The target is a DUF3127 domain-containing protein, with this sequence: MEVKGKLVKMLKLETGVSKSGKEWKKQTVVVDNGEEFNNLIAISAFGEDKIKDLNKLQEGMTVSILCNVYSREYKGKYYHNIDGYWFTQKAENEDFVTSDSNENDLPF

The starting design is a 70-residue minibinder: YLREFYEIQALAEVVEEMDREDLREFLDEIERALRRLRERLRSSPDDPTLRSMIAFAEFIRDEAEEILAS

A model of the two together, with the target as the first chain:
Amino acid sequence: MEVKGKLVKMLKLETGVSKSGKEWKKQTVVVDNGEEFNNLIAISAFGEDKIKDLNKLQEGMTVSILCNVYSREYKGKYYHNIDGYWFTQKAENEDFVTSDSNENDLPF
Amino acid sequence: YLREFYEIQALAEVVEEMDREDLREFLDEIERALRRLRERLRSSPDDPTLRSMIAFAEFIRDEAEEILAS
Repeated sequence: MEVKGKLVKMLKLETGVSKSGKEWKKQTVVVDNGEEFNNLIAISAFGEDKIKDLNKLQEGMTVSILCNVYSREYKGKYYHNIDGYWFTQKAENEDFVTSDSNENDLPF
Repeated sequence: YLREFYEIQALAEVVEEMDREDLREFLDEIERALRRLRERLRSSPDDPTLRSMIAFAEFIRDEAEEILAS
């Protein structure tokens, strides 16, 4: 599933350490998809590699994020996750990457 | 192994709200997932994603064990 829009917020890094001393990290970003209502989508990047890739993006950029979207039920309620695994900057450079000029911008 | 991790991650926030029987079942699930993740780590010891998944699963296991012990 692809989420496109403006990256409007980068939340604080979440961390924890197990009793064995192993650390996990997660970072959540909020994307405004441009809809009039229900326009904000919170997307989490889990683990150091995904967070490093996510941090190539900045607030204010137009982005495209590929996500795993899944839910799990507990006692009649569904708990949802939106996990980003591929992060791309777009939009303000879309005119530079039109079909007419895409060949000049592609790395070969 | 990714499926087992995502199942744990989905309910991680409700561990404190589970009743004790459900939490014991979830703890057993976490232990099974850890066994599989650790087996995969032996084949890919430098995989930072596997290490982070193991760390998170251990963290949730530790929380579940503390609740059950109280």

All structures and binding outcomes here are computational predictions, and none has been measured.

Our first variant carries Y6N and T49D, and predicted binding is stronger. In the binder's first helix, Y6 hydrogen-bonds to target N68 and rests against target Y70; the smaller asparagine keeps only the Y70 contact. In the third helix, T49 only grazes target K50, whereas aspartate forms a salt bridge with it. Binder Q9 also gains a hydrogen bond to target D83, and binder V14 reaches target Y74. The new charge pair plausibly helps, but we cannot divide the credit. Both mutations enter the running best.

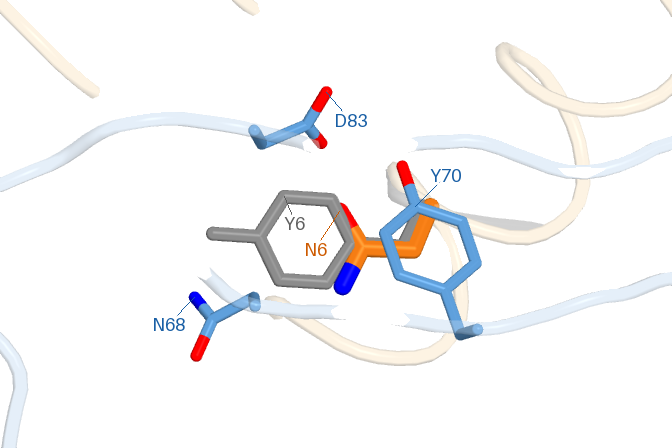
Y6N is shown with the old side chain in gray, the new one in orange, and target N68, Y70 and D83 in blue. Dashes in these pictures mark polar contacts in a single prediction; a bond that most other predictions lack is treated as absent in the text.

Next come A10V and M18I, a pair predicted to be highly damaging. In the first helix, valine keeps alanine's contact with target R72 and adds target Y70. In the following loop, isoleucine lies against target Y74, as methionine does. The losses are elsewhere: binder E7 gives up its backbone hydrogen bond and packing with target R72, and binder L11 leaves target Y74. Perhaps the branched valine shifts how the helix sits, though M18I may contribute.

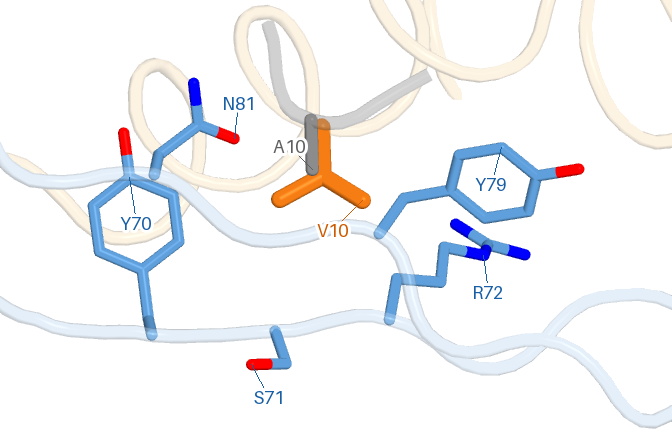
A10V is shown with target Y70, R72 and Y79.

With M18F and F56W, predicted binding is much weaker. Loop residue 18 still meets target Y74, and residue 56, in the third helix, still meets target W24 and F46. However, binder Q9 loses target D83, and binder V14 loses target Y74. The larger rings find no new partners, and their bulk may push other parts of the interface apart.

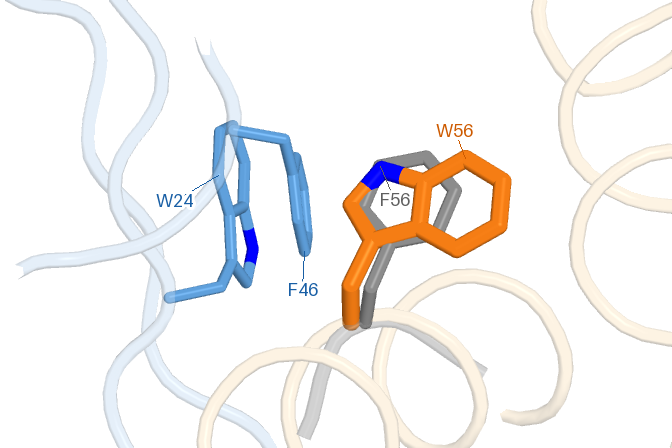
F56W appears beside target W24 and F46.

Now take Q9S and S52Q, which together are predicted to be advantageous. In the first helix, Q9 hydrogen-bonds to target Y70 and D83, while the shorter serine bonds to target N81. In the third helix, glutamine keeps serine's contact with target F46, adds target G47, and hydrogen-bonds to the backbone of target E23 and K25. A long side chain ending in an amide is well suited to reaching exposed backbone, which may explain the gain, although neither mutation is tested alone. Both join the running best.

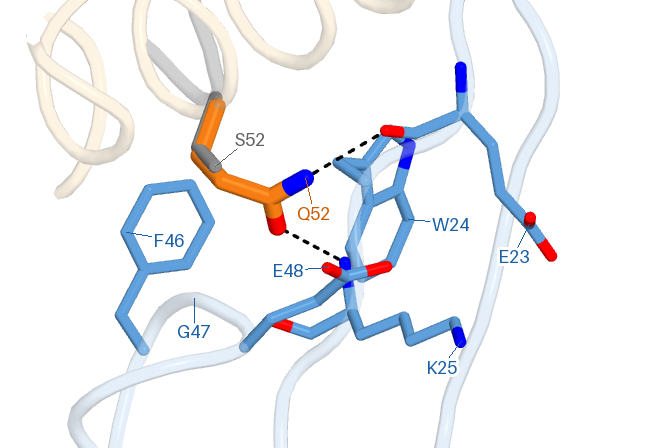
S52Q is drawn with target E23, K25, F46 and G47.

E7Q with P48S gives stronger predicted binding. In the first helix, glutamine keeps the backbone hydrogen bond and packing with target R72 but loses glutamate's salt bridge. In the third helix, proline and serine alike only brush target D49. These contacts do not explain the improvement. We carry both mutations forward.

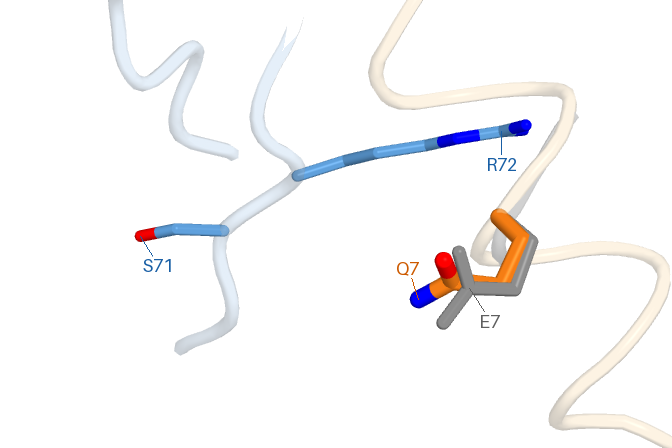
E7Q is shown next to target S71 and R72.

The combination of D19N and E31R is predicted to be neutral. Binder D19, in the loop, has a backbone hydrogen bond to target Y74 and a salt bridge to target K75; asparagine makes only glancing contact with either. Position 31, in the second helix, has no stable target contact before or after. Those loop interactions therefore seem dispensable in this setting. The running best is unchanged.

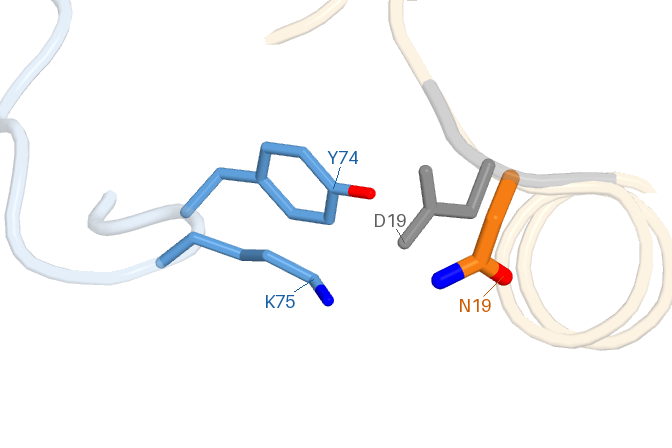
D19N appears with target Y74 and K75.

L2R and S9M are predicted to be tolerated, with no clear gain. Both lie in the first helix, where position 2 stays out of steady contact. Methionine at position 9 trades serine's hydrogen bond to target N81 for nonpolar contact with target F46, and binder A10 picks up target R72. One kind of interaction may be compensating for another. Neither mutation is kept.

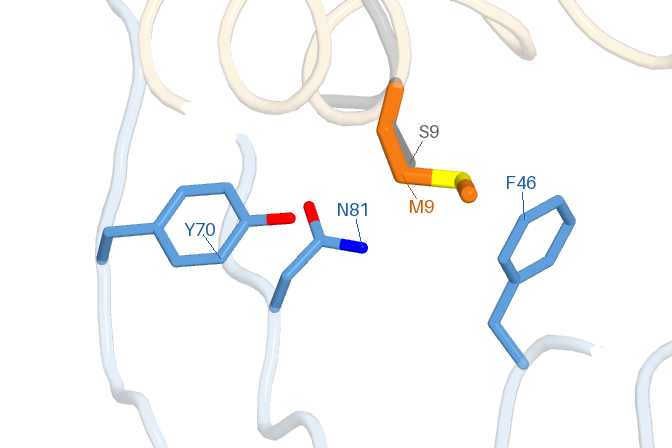
S9M is drawn with target F46, Y70 and N81.

For V14P with F59Y, predicted binding is weaker. In the first helix, V14 touches target Y74 and Y79, but proline holds only Y79, and binder L11 also loses target Y74. In the third helix, tyrosine preserves phenylalanine's contacts with target G16, V17 and W24. Suspicion falls on the proline, which lacks the backbone NH needed for helical hydrogen bonding.

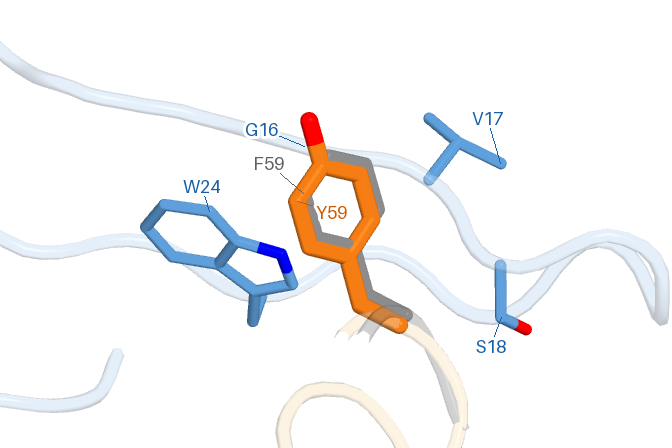
F59Y is shown with target G16, V17, S18 and W24.

Pairing V14P with D46G is predicted to be deleterious. Binder position 46 lies in a loop and has no lasting target contact as either residue. Once again, binder positions 14 and 11 both lose target Y74. Seeing the same losses with a different companion mutation strengthens the inference that proline disturbs this stretch of the helix.

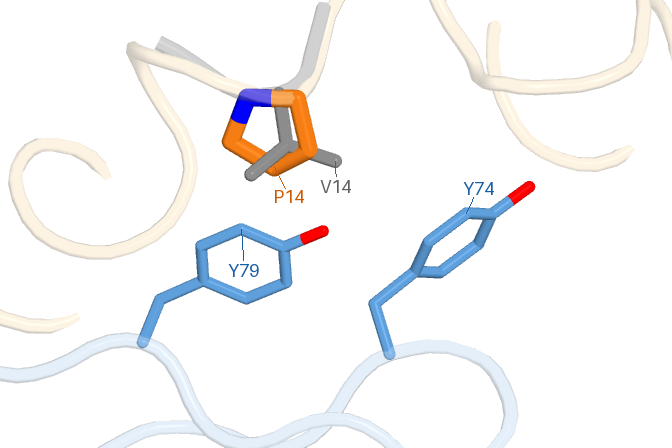
V14P appears beside target Y74 and Y79.

The next variant has N6F and I8V, both in the first helix, and its predicted binding is far weaker. Phenylalanine sits against target Y70 just as asparagine does, position 8 stays at the fringe of target R72, and binder A10 gains contact with that arginine. Nothing in these contacts accounts for so large a drop.

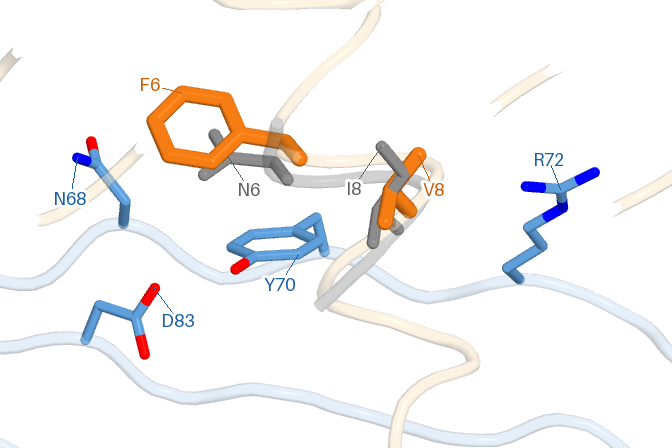
N6F and I8V are drawn with target N68, Y70, R72 and D83.

I8T together with F26E is predicted to be strongly deleterious. Threonine loses isoleucine's faint contact with target R72, while position 26, in the second helix, goes from skimming that arginine to forming a salt bridge with it. Around them, binder Q7 loses its backbone hydrogen bond and packing with target R72, and binder A10 gains contact there. Binder S9 switches its hydrogen bond from target N81 to Y70, and binder N6 bonds to target N68. So a new salt bridge need not mean a better design. It may draw the arginine away from binder Q7, or removing two hydrophobic side chains may loosen the binder's fold.

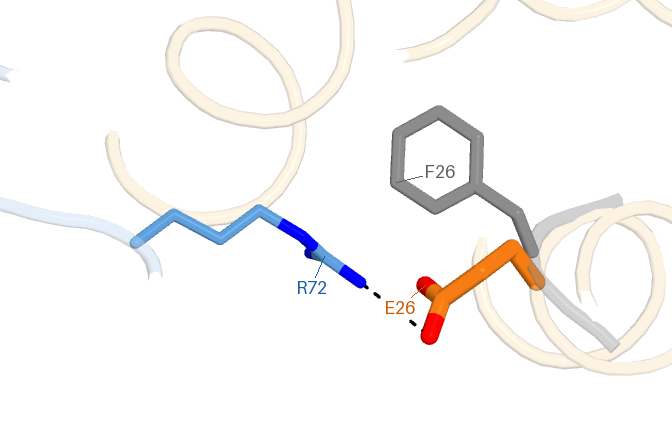
F26E is shown with target R72.

With L11K and E29D, predicted binding becomes much weaker. In the first helix, L11 nestles against target R72, Y74 and Y79. Lysine loses both tyrosines and puts a positive charge beside the arginine. In the second helix, E29 forms a salt bridge with target R72 that the shorter aspartate does not make. Binder Q7 loses its backbone hydrogen bond there too. Binder A10 gains target R72, binder E17 bonds to target Y79, and binder D49 is no longer close to the like charge of target D49, but these changes evidently fall short. Either mutation could be responsible.

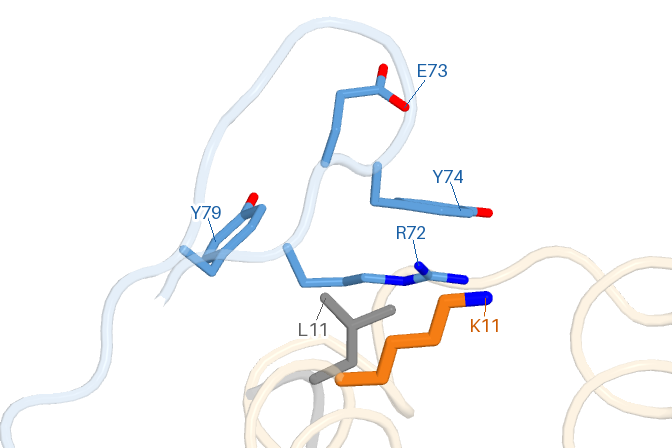
L11K appears among target R72, E73, Y74 and Y79.

A10Y and L11V, neighbors in the first helix, are predicted to be very damaging. In the running best, A10 lies against target Y70. Tyrosine instead reaches target R72 and Y79 and hydrogen-bonds to the backbone of target E73, while binder E17 bonds to target Y79. Valine, however, keeps none of leucine's contacts. Both variants that replace L11 lose its hold on the target tyrosines, which suggests that this nonpolar packing is hard to make up elsewhere.

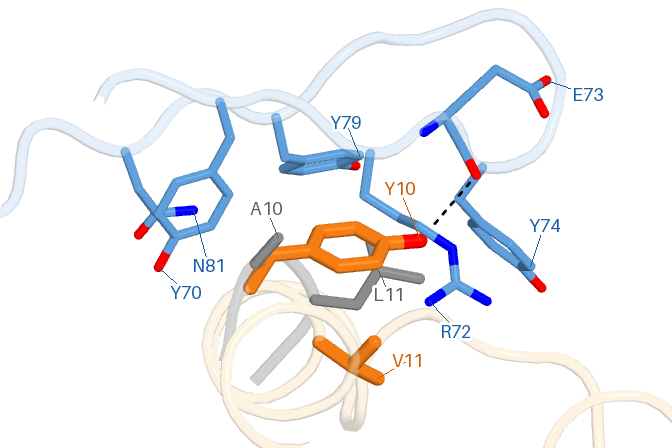
A10Y and L11V are drawn with target Y70, R72, E73, Y74 and Y79.

Turning to the third helix, Q52M and F59I make predicted binding far weaker. Methionine keeps target F46 and G47 and adds W24, but without an amide it loses the hydrogen bonds to the backbone of target E23 and K25. Isoleucine keeps target G16, V17 and W24 and adds S18. Elsewhere, binder A55 loses target E23, binder S9 gains a backbone hydrogen bond to target N81, and the D49 residues of the two chains separate. The cost may come from the missing amide, the missing aromatic ring, or both.

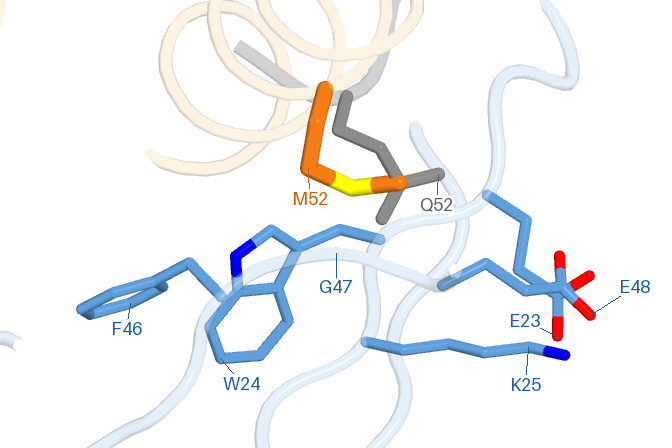
Q52M is shown with target E23, W24, K25, F46 and G47.

I8V plus F59W is predicted to be neutral. Position 8 remains in marginal contact with target R72, and tryptophan covers target G16, V17 and W24, as phenylalanine does. Position 59 apparently has room for a larger ring. Unless the two effects cancel, I8V is also harmless, which points toward N6F as the trouble in their earlier pairing.

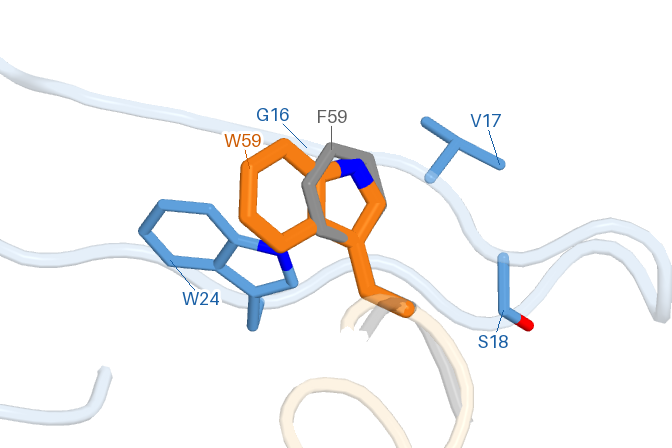
F59W appears with target G16, V17, S18 and W24.

When N6F comes with Q52E, the variant is predicted to be severely deleterious. Position 6 again keeps its contact with target Y70. Glutamate at position 52 retains target F46, G47 and the backbone bond to K25, but exchanges the backbone of target E23 for that of E48, whose negative charge is now close to its own. Unlike glutamine, a charged glutamate side chain cannot donate a hydrogen bond. That and repulsion are plausible costs, but N6F is already suspect, so we cannot blame Q52E alone.

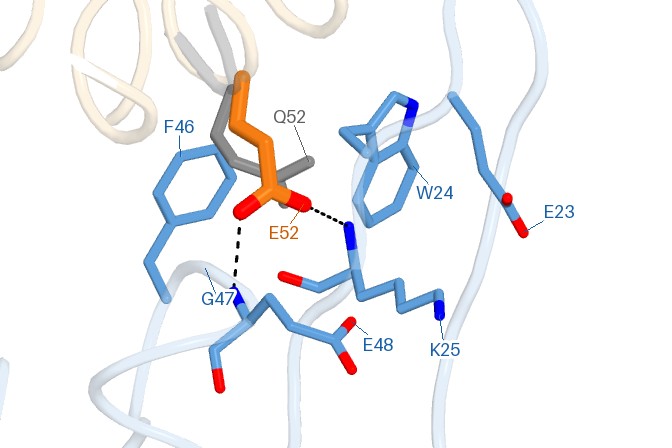
Q52E is drawn with target E23, K25, F46 and E48.

M18R and A55L give much weaker predicted binding. In the running best, loop residue M18 leans on target Y74, and A55, in the third helix, fits against target K22, E23 and W24. The variant cannot be placed reliably on the target, so its new contacts are unknown. Leucine may be too large for alanine's space, or arginine may suit the loop poorly, but both ideas are conjecture.

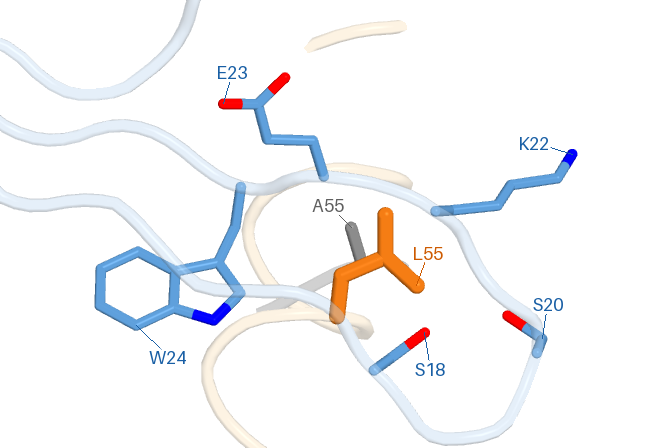
A55L is shown with target K22, E23 and W24.

E58Y and F59R, both in the third helix, are predicted to be highly damaging. Binder E58 hydrogen-bonds to target S18 and S20 and lies along target K22, forming a salt bridge; tyrosine hardly engages any of them. Arginine at position 59 keeps target W24 but loses G16 and V17, and binder Q52 slips off target F46. A well-matched polar network and a flat nonpolar contact are disrupted together, and either loss could matter.

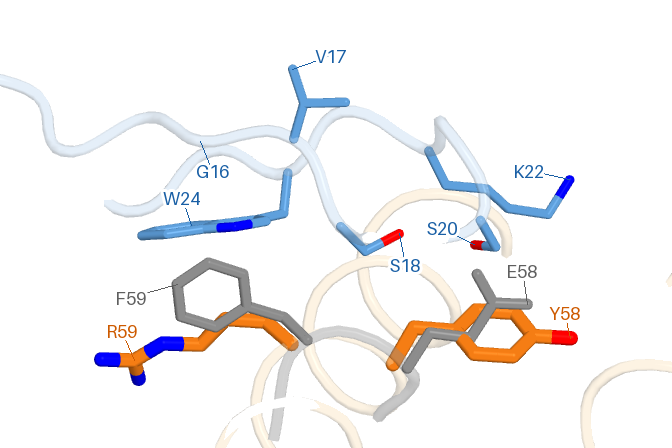
E58Y and F59R appear with target G16, V17, S18, S20, K22 and W24.

The best design overall is therefore the one carrying Y6N, E7Q, Q9S, P48S, T49D and S52Q. Its predicted binding is far stronger than that of the starting design, and its interface is modelled with confidence.

Here is its sequence: YLREFNQISALAEVVEEMDREDLREFLDEIERALRRLRERLRSSPDDSDLRQMIAFAEFIRDEAEEILAS

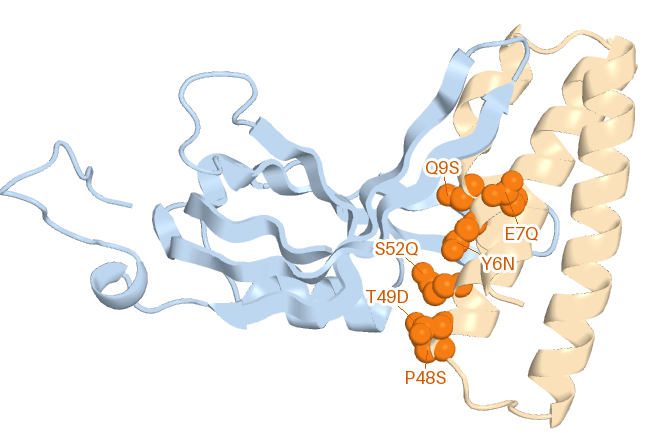
The whole final complex is shown with the target in pale blue, the binder in pale orange, and side chains that differ from the start as orange spheres.

So what does this target want from a binder? Because the mutations come in pairs, preferences at single positions are inferences. Around target Y70, R72, Y74 and Y79, the predictions favor an unbroken first helix with leucine at 11, valine at 14 and a small alanine at 10. They favor asparagine over an aromatic ring at 6 and a preserved backbone hydrogen bond at 7, while 9 accepts serine or methionine. The best design also keeps binder M18 and D22 against target Y74, and binder E29 paired with target R72.

Along the third helix, the predictions favor glutamine at 52 to reach the target backbone, alanine at 55, phenylalanine at 56 and an aromatic ring at 59, the last three gathered around target W24. Acidic side chains at binder 49 and 58 complement target K50 and K22.

They disfavor proline at binder 14, extra bulk at 10, 55 or 56, positive charge at 11 or 59, and loss of the amide at 52. Above all, they favor preserving the existing fit around target R72, Y74 and W24 over adding contacts that disturb it.